# Side-chain swaps in a nanobody modelled against a Ppx/GppA phosphatase domain-containing protein

The nanobody covered a largely helical surface of its target, a Ppx/GppA phosphatase domain-containing protein from Burkholderiales. Acidic side chains lay there beside a nonpolar patch and a short loop. All structures and effects described here were computed, and none was confirmed by experiment.

Target (possibly a single domain): MSGERVFLRLGATATWLERDGDEDQGRSLALDVGSASTAQRFFRGDLPTPLELERAIDHVEDELMRAVAWTAGRSTLVADHPLVRALAQAEGPAGAVLTREVVEGLFQRLASGALGDPSALRGLPAGKEAAATLLILRELMHHLGFSQVVVAPPSPGAALP

Starting nanobody: QVQLVESGGGLVQAGGSLTLSCVASGRGASKMALGWFRQAPGKEREFVAAISSKGGETNYADSVKGRFTISRDDAKNTVYLQMNSLKPEETAVYYCAAGPSSRSATREGRYFYWGQGTQVTVSS

Folding the sequences together gives this model.
């Protein structure tokens, strides 16, 4: 029951996955894909071309192979990430969940903008790092089989003395 | 935005044949790989066949090899799926898909645009 969730941290140079409710509290998996590193490697400008998206997808999918067995049987990502929160809030009044179908639609809008339809980009976060973040999230959901991303409550502050 | 419109679905007896068509339109559509996927009731969508943007590479799911043929007419920007020796288990909604892949990719994530689907029903 609680083993259906994977906690997701999308970083600038790496992505971390952690299991919910695991008695082995040290269980985590680090993947060598991040929003800034992917954008810098594959996207020349703020709006990637369709070919640049394909090359980034190849790279991200290769890294995600390491996680296939680790995530098997789990269907929900839980993320505390500003872009994920912004996208979920834009999708409706609950503002707490992005389904795989919604994420795919957002990615299709990015691709349509890349093909010269600027109206498709209305309301999407701008910039190549935002595009990379959306791409990585899409690949996590499609390649590893997650049906939804639940927005985590904001982290407790790091206001430790 | 690329748009895909499927046609040619319908009811056919087991052992019969059917040809599906998909017209791709929109900016960049002529440069895309095109594929067919299908989704049976209660099942996940699965790969059927794909053809590269230049038409030189094709790929087929093992379950349809030798019976299905994918082709494209670049002048009409249309992809076809000729389905022969149809079996009842091939009853599904068939979706046309397009992606900017330089090759005939088999994975769903490589396709960015999808049609609404056309129903194929194979009666026993």
């Amino acid at each position: 029951m609680s083993g259906e969730r994977v906690f997701l941290r999308l970083g600038a140079t790496a992505t971390w996955l952690e299991r919910d409710g695991d008695e082995d509290q040290g269980r985590s998996l680090a993947l060598d894909v991040g929003s800034a590193s992917t954008a810098q490697r594959f996207f020349r400008g703020d709006l990637p071309t369709p070919l640049e998206l394909e090359r980034a997808i190849d790279h991200v999918e290769d890294e995600l192979m390491r996680a296939v067995a680790w995530t098997a049987g789990r269907s929900t990502l839980v993320a505390d990430h500003p872009l994920v929160r912004a996208l979920a809030q834009a999708e409706g009044p609950a503002g707490a969940v992005l389904t795989r179908e919604v994420v795919e639609g957002l990615f299709q809008r990015l691709a349509s903008g890349a093909l010269g339809d600027p109206s498709a980009l209305r309301g999407l976060p701008a910039g190549k790092e935002a595009a990379a973040t959306l791409l990585i999230l899409r690949e996590l959901m499609h390649h590893l089989g997650f049906s939804q991303v639940v927005v985590a409550p904001p982290s407790p502050g790091a206001a430790l003395p | 935005q690329v748009q895909l419109v499927e046609s040619g679905g319908g009811l056919v007896q087991a052992g019969g044949s059917l040809t599906l068509s998909c017209v791709a339109s929109g900016r960049g559509a002529s440069k895309m790989a095109l594929g067919w996927f299908r989704q049976a009731p209660g099942k996940e969508r699965e790969f059927v066949a794909a053809i590269s943007s230049k038409g030189g590479e094709t790929n087929y799911a093992d379950s349809v090899k030798g019976r299905f043929t994918i082709s494209r007419d670049d002048a009409k920007n249309t992809v076809y799926l000729q389905m022969n020796s149809l079996k009842p288990e091939e009853t599904a909604v068939y979706y046309c898909a397009a992606g900017p892949s330089s090759r005939s990719a088999t994975r769903e994530g490589r396709y960015f645009y999808w049609g609404q689907g056309t129903q194929v029903t194979v009666s026993s």

Numbering is sequential along each chain and follows no antibody scheme. Binder positions 27 to 32 lay in CDR1, and 100 to 113 in CDR3. Each mutant was compared with the template, the best design up to that point.

## Proline 100 to leucine, glycine 109 to histidine

Binder Pro100 rested against target Pro50, and Gly109 made a backbone hydrogen bond to target Arg138. For the double mutant, predicted binding improved, and it became the template.

Leu100 extended to target Leu53 and Leu115. His109 kept the backbone bond, lay against target His142 and hydrogen-bonded to Glu61, Glu139 and His143. Either swap may have helped, leucine by covering nonpolar surface or histidine by supplying polar partners that glycine could not.

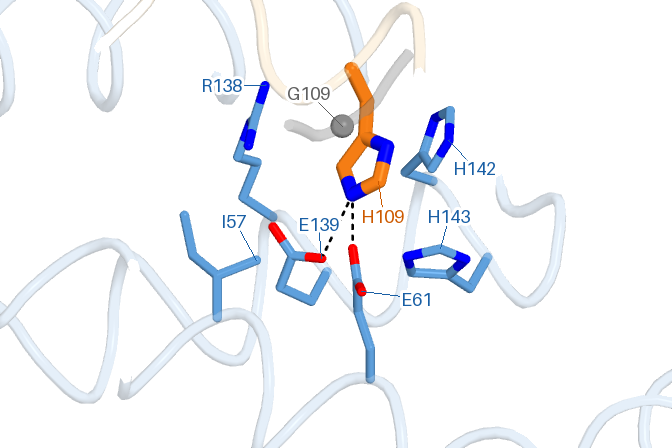
Glycine 109 to histidine near target Glu61, Arg138, Glu139, His142 and His143, with the old side chain gray, the new one orange and target residues blue. Here and below, any dashes link polar atoms that lie close in one sampled model; some don't hold up in repeat predictions, and the text doesn't count them.

## Leucine 100 to phenylalanine, arginine 103 to alanine, phenylalanine 112 to asparagine

Leu100 touched target Pro50, Leu53 and Leu115, while Arg103 met target Glu54 and formed a salt bridge with Asp58. Phe112 lay against target Phe107, Ala111 and Arg138, its backbone bonded to Gln108. With these swaps, the modelled association deteriorated, and the template stayed.

Phe100 reached target Phe107 and Ala111, but Ala103 made no lasting contact and Asn112 kept only the backbone bond. The lost charge pair and nonpolar packing plausibly outweighed the new ring.

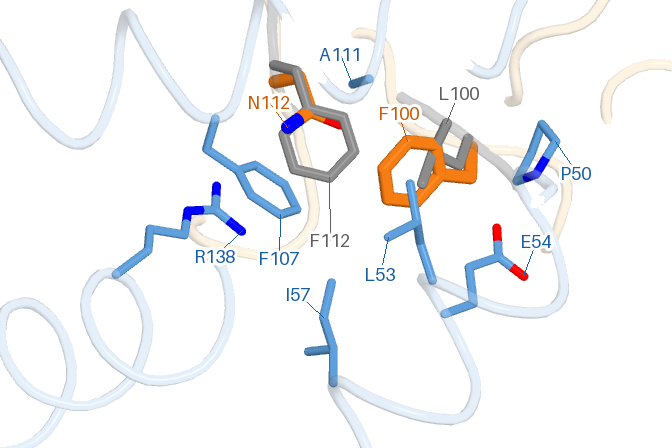
Leucine 100 to phenylalanine and phenylalanine 112 to asparagine near target Pro50, Leu53, Phe107 and Ala111.

## Arginine 27 to leucine

Arg27 leaned on the target loop at Gly116 and Asp117. The swap seemed to leave predicted affinity intact and was not adopted. Leu27 still touched target Asp117, suggesting that a positive charge contributed little here.

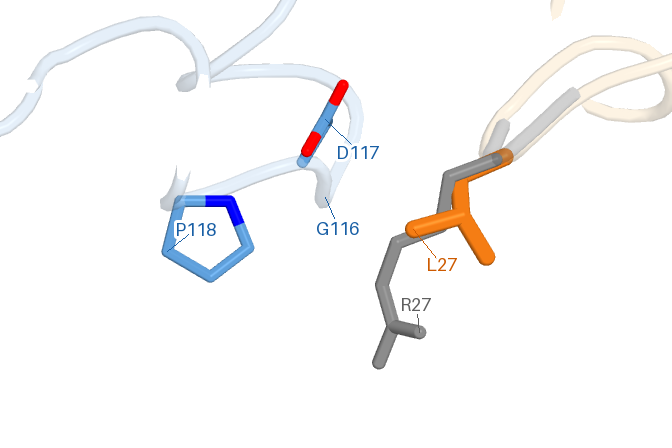
Arginine 27 to leucine beside target Gly116, Asp117 and Pro118.

## Serine 101 to phenylalanine, tyrosine 113 to leucine

Ser101 hydrogen-bonded to target Glu54, and Tyr113 to target Ser112. Once both swaps were introduced, the computed interaction persisted about unaltered, so the template remained.

Phe101 settled against target Pro50, Leu51 and Glu54, Leu113 only grazed target Gln108, and binder Arg103 lost its salt bridge to target Asp58. New packing may have offset the lost polar bonds.

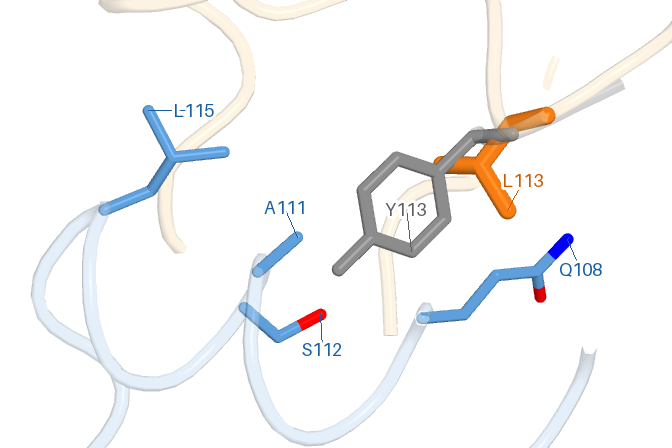
Tyrosine 113 to leucine near target Gln108, Ala111, Ser112 and Leu115.

## Arginine 107 to leucine, histidine 109 to tyrosine

Arg107 formed a salt bridge with target Glu61, which His109 also bonded along with Arg138, Glu139 and His143. For this mutant, predicted binding deteriorated sharply, and it was discarded.

The nanobody could no longer be placed reliably. Leucine cannot pair with a carboxylate, and tyrosine may have been too long for the histidine site, but the effects were not separated.

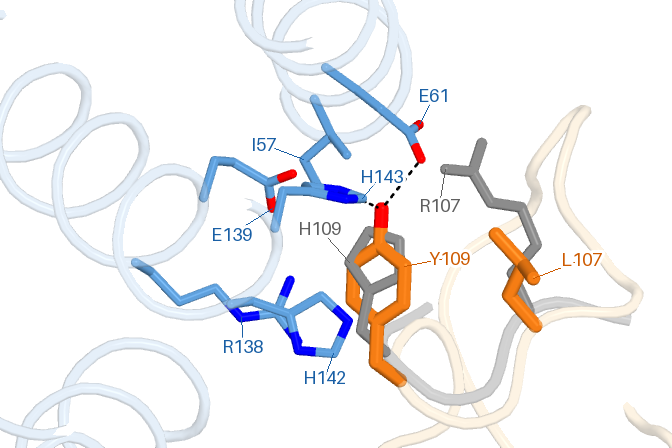
Histidine 109 to tyrosine and arginine 107 to leucine near target Glu61, Glu139, His142 and His143.

## Serine 104 to asparagine, phenylalanine 112 to arginine

Ser104 had no stable target contact, whereas Phe112 sat against target Phe107, Ala111 and Arg138. With these swaps, the modelled association became far weaker, and the template stood.

No dependable binding geometry emerged. Arg112 was the likelier cause, as it would bring a positive charge to a nonpolar patch beside target Arg138.

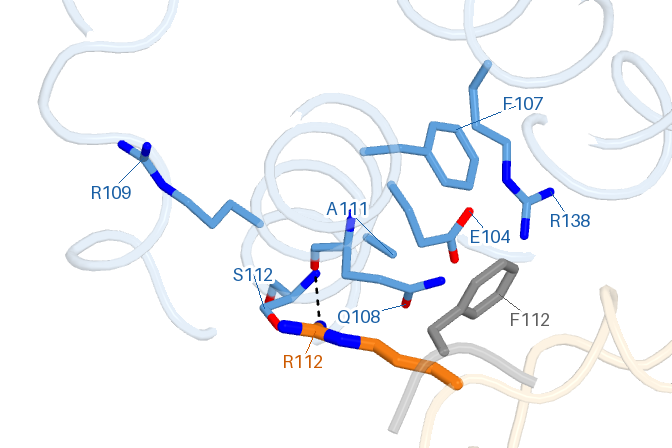
Phenylalanine 112 to arginine near target Phe107, Gln108, Ala111 and Arg138.

## Arginine 27 to lysine, tyrosine 113 to aspartate

Arg27 touched target Gly116 and Asp117, and Tyr113 bonded to target Ser112. The pair of swaps seemed to diminish predicted affinity greatly and was dropped.

The arrangement of the complex became uncertain. Since position 27 had tolerated leucine, suspicion fell on Asp113, a short, charged replacement for a ring near target Ala111 and Leu115.

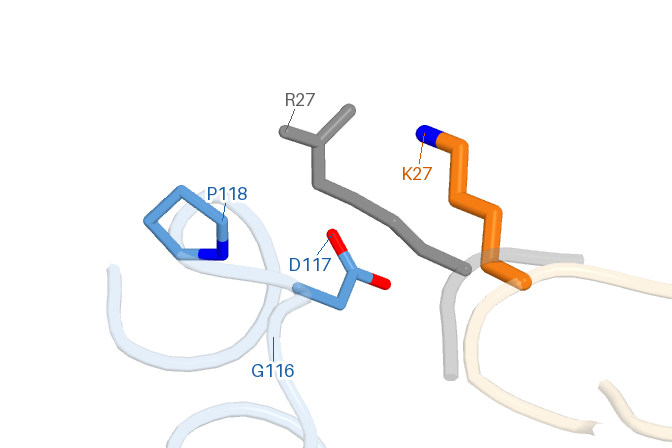
Arginine 27 to lysine beside target Gly116, Asp117 and Pro118.

## Histidine 109 to lysine, phenylalanine 112 to glutamate

His109 bonded to target Glu61, Arg138, Glu139 and His143, and Phe112 covered target Phe107 and Ala111. Once these swaps were introduced, the computed interaction weakened severely, leaving the template in place.

The mutant had no well-defined position on the target. Lysine may have failed to reproduce histidine's bonding geometry, and burying glutamate against nonpolar residues would probably be costly.

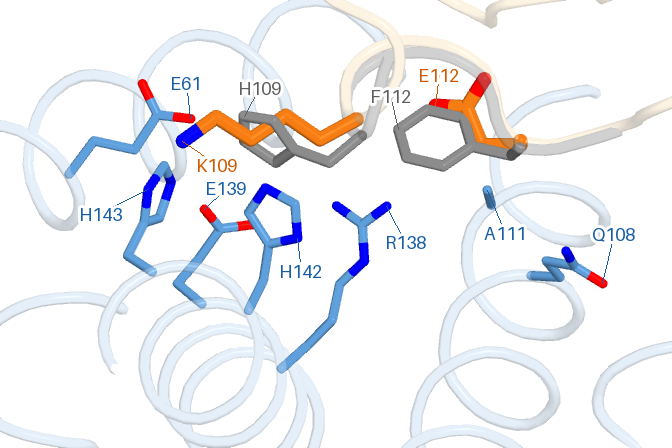
Histidine 109 to lysine and phenylalanine 112 to glutamate, laid onto the earlier design's pose, near target Glu61, Ala111, Arg138 and Glu139.

## Arginines 107 and 110 to tryptophan, phenylalanine 112 to arginine

Arg107 paired with target Glu61, and Arg110 with both Asp58 and Glu61 while resting on Ile57. Phe112 occupied the patch around target Phe107. For the triple mutant, predicted binding fell steeply, and it was set aside.

Its placement was unreliable. Bulky neutral rings facing acids and a charge facing nonpolar surface could each have contributed.

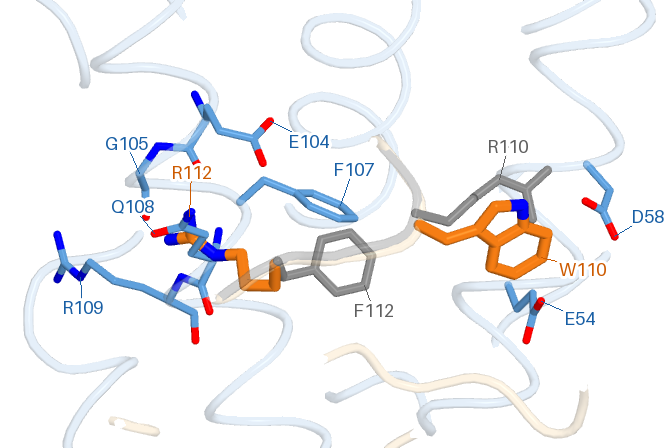
Arginine 110 to tryptophan and phenylalanine 112 to arginine, laid onto the earlier design's pose, near target Glu54, Asp58, Phe107 and Gln108.

## Serine 104 to glycine, tyrosine 111 to aspartate

Neither Ser104 nor Tyr111 touched the target consistently in the template. With both swapped, the modelled association deteriorated drastically, and the template was kept.

No trustworthy complex formed, which lost contacts did not explain. The swaps may have disturbed the shape of CDR3.

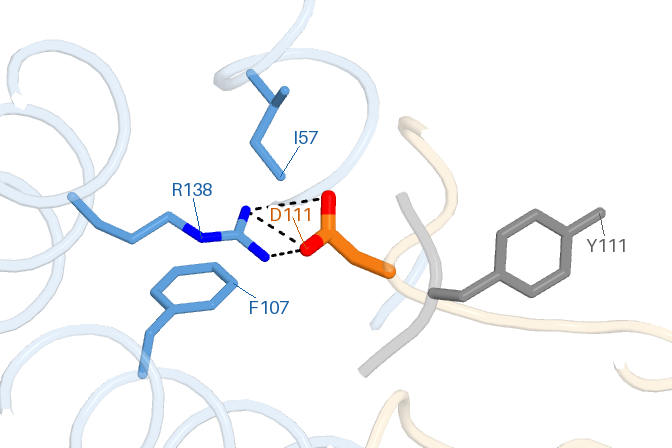
Tyrosine 111 to aspartate near target Ile57, Phe107 and Arg138.

## Leucine 100 to valine, arginine 103 to lysine

Leu100 contacted target Pro50, Leu53 and Leu115, and Arg103 engaged target Glu54 and Asp58. These conservative swaps seemed to diminish predicted affinity and were not retained.

Val100 no longer reached target Leu53, and Lys103 merely brushed target Glu54, without the Asp58 salt bridge. Both replacements were shorter, so reach may have mattered alongside chemical class.

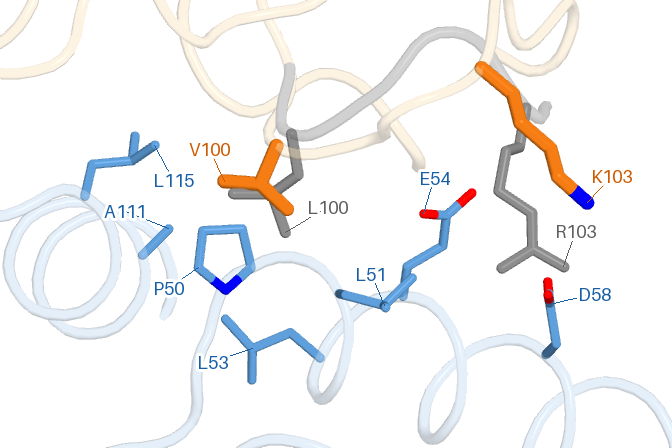
Leucine 100 to valine and arginine 103 to lysine near target Pro50, Leu53, Glu54 and Asp58.

## Serine 101 to glutamine, tyrosine 113 to histidine

Ser101 and Tyr113 hydrogen-bonded to target Glu54 and Ser112, respectively. Once they were swapped, the computed interaction weakened, and the template was unchanged.

Gln101 and His113 only skimmed those partners, and small gains elsewhere, such as binder Lys31 against target Leu115, did not compensate. Unlike the earlier phenylalanine and leucine pair, these residues added little packing of their own in exchange for the bonds, which may explain the difference.

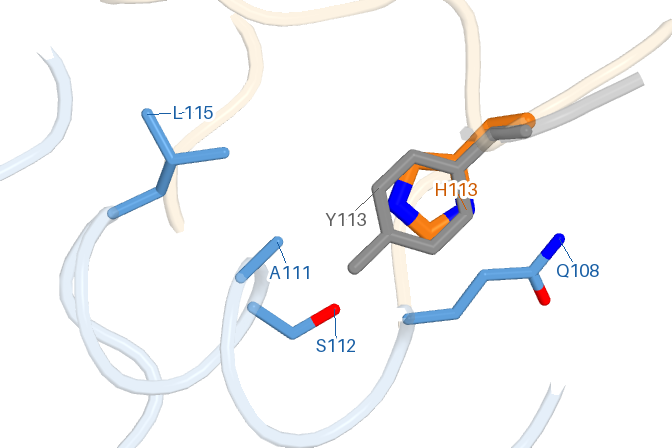
Tyrosine 113 to histidine near target Gln108, Ala111, Ser112 and Leu115.

## Phenylalanine 112 to leucine

Phe112 lay against target Phe107, Ala111 and Arg138, with a backbone bond to Gln108. For the Leu112 mutant, predicted binding improved, making it the new template.

Leu112 kept only target Phe107 and the backbone bond. Nearby, binder His109 lost its bond to target Glu61 but gained one to Arg138 and rested against Glu139. A smaller, still nonpolar side chain may have let the loop seat better.

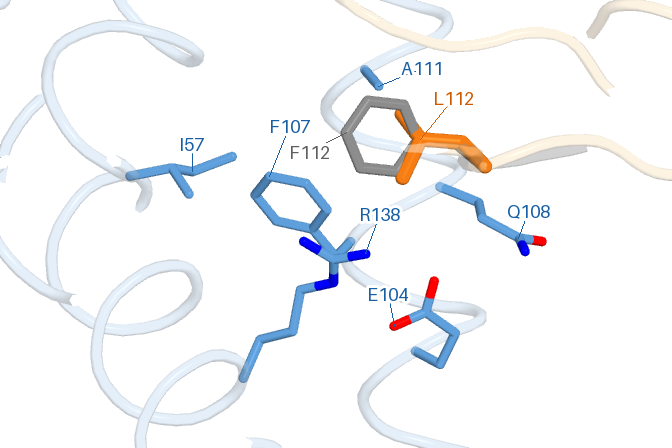
Phenylalanine 112 to leucine near target Phe107, Gln108, Ala111 and Arg138.

## Arginine 27 to leucine, serine 101 to threonine, serine 102 to glycine

Arg27 touched target Gly116 and Asp117 and bonded to the Gly116 backbone. Both serines hydrogen-bonded to target Glu54. With the three swaps, the modelled association improved, and this mutant became the template.

Leu27 stayed against the loop, while Thr101 and Gly102 only lightly touched target Glu54 and Asp58. Binder Leu100 lost target Leu115, but Arg103 gained backbone bonding and packing with target Asp58 and a salt bridge to Asp62. Because Leu27 alone had been neutral earlier, the CDR3 swaps probably helped, perhaps by letting Arg103 shift.

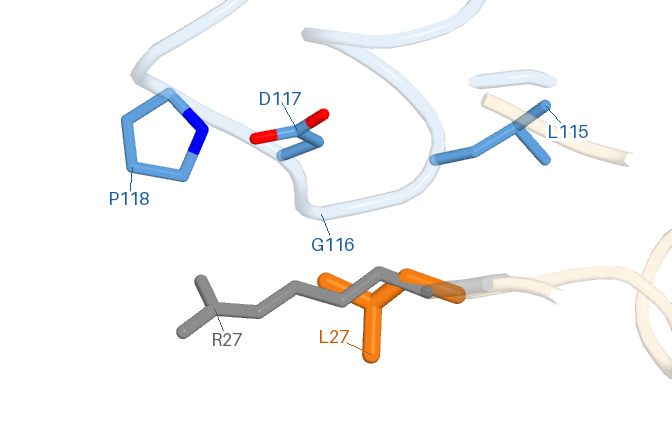
Arginine 27 to leucine near target Leu115, Gly116, Asp117 and Pro118.

## Lysine 31 to tyrosine, leucine 100 to methionine, glycine 102 to asparagine

Lys31 grazed target Leu115, Leu100 lay on target Leu53 and Glu54, and Gly102 skimmed target Glu54 and Asp58. The swaps seemed to diminish predicted affinity substantially and were rejected.

Met100 added target Phe107 and Ala111, and binder Thr101 bonded to target Glu54, but Tyr31 and Asn102 found no steady partner. Binder Arg103 lost its backbone bond and packing with target Asp58 and its Asp62 salt bridge, possibly because replacing the glycine reshaped the loop.

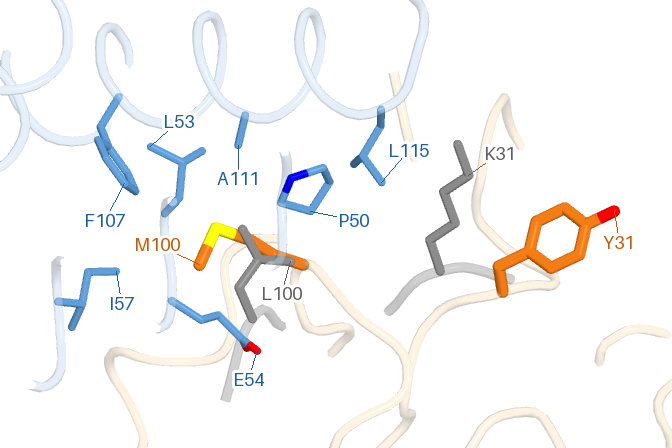
Leucine 100 to methionine and lysine 31 to tyrosine, with target Pro50, Leu53, Phe107, Ala111 and Leu115.

## Arginine 103 to threonine

Arg103 hydrogen-bonded to and lay against target Asp58, and formed a salt bridge with Asp62. Once threonine was introduced, the computed interaction weakened, and the template was retained.

Thr103 made only marginal contact with target Glu54, and binder Arg110 lost its bond to that residue's backbone. This isolated swap suggested that the site favored arginine's length and charge, consistent with the mutants carrying alanine or lysine.

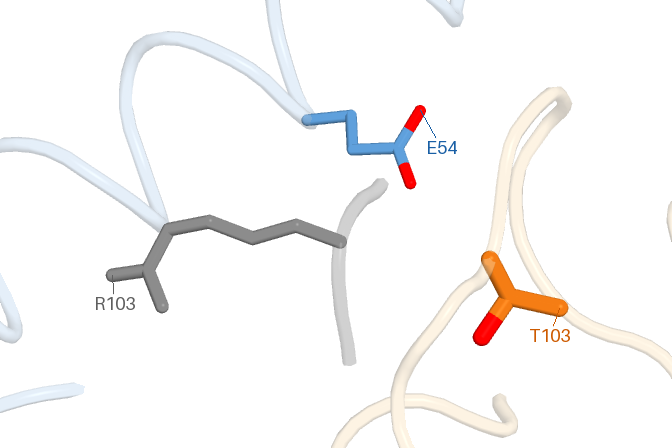
Arginine 103 to threonine near target Glu54, with the old binder laid onto the new pose.

## The resulting design and the target's preferences

The best design carried Leu27, Leu100, Thr101, Gly102, His109 and Leu112. Its predicted binding was far better than that of the starting nanobody, and its interface was modelled with confidence.

Final nanobody: QVQLVESGGGLVQAGGSLTLSCVASGLGASKMALGWFRQAPGKEREFVAAISSKGGETNYADSVKGRFTISRDDAKNTVYLQMNSLKPEETAVYYCAAGLTGRSATREHRYLYWGQGTQVTVSS

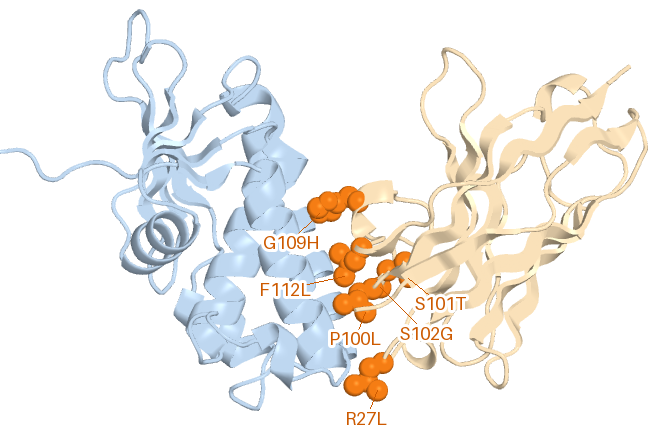
The whole final complex, with the target pale blue, the binder pale orange and side chains that differ from the start as orange spheres.

The predictions favored a CDR3 that presented arginines to the target's acidic helix: Arg103 to Asp58 and Asp62, Arg107 to Glu61, and Arg110 to Asp58 and Glu61. Only Arg103 was tested alone. They also favored histidine at 109, bonded to target Arg138, Glu139 and His142, and medium-sized nonpolar side chains, with Leu100 on target Leu53 and Leu112 on target Phe107. Small residues at 101 and 102 accompanied the fullest engagement of Arg103. At the edge, Tyr113 bonded to target Ser112, binder Met32 covered target Leu115, and position 27 accepted arginine or leucine.

Changes to avoid, inferred mostly from combined swaps, were removing the CDR3 arginines, placing polar or charged residues at 112, introducing aspartate at 111 or 113, and replacing His109 with tyrosine or lysine. Broader contact was not enough in itself: mutants with phenylalanine or methionine at 100 touched more of the target there yet were predicted to bind less well.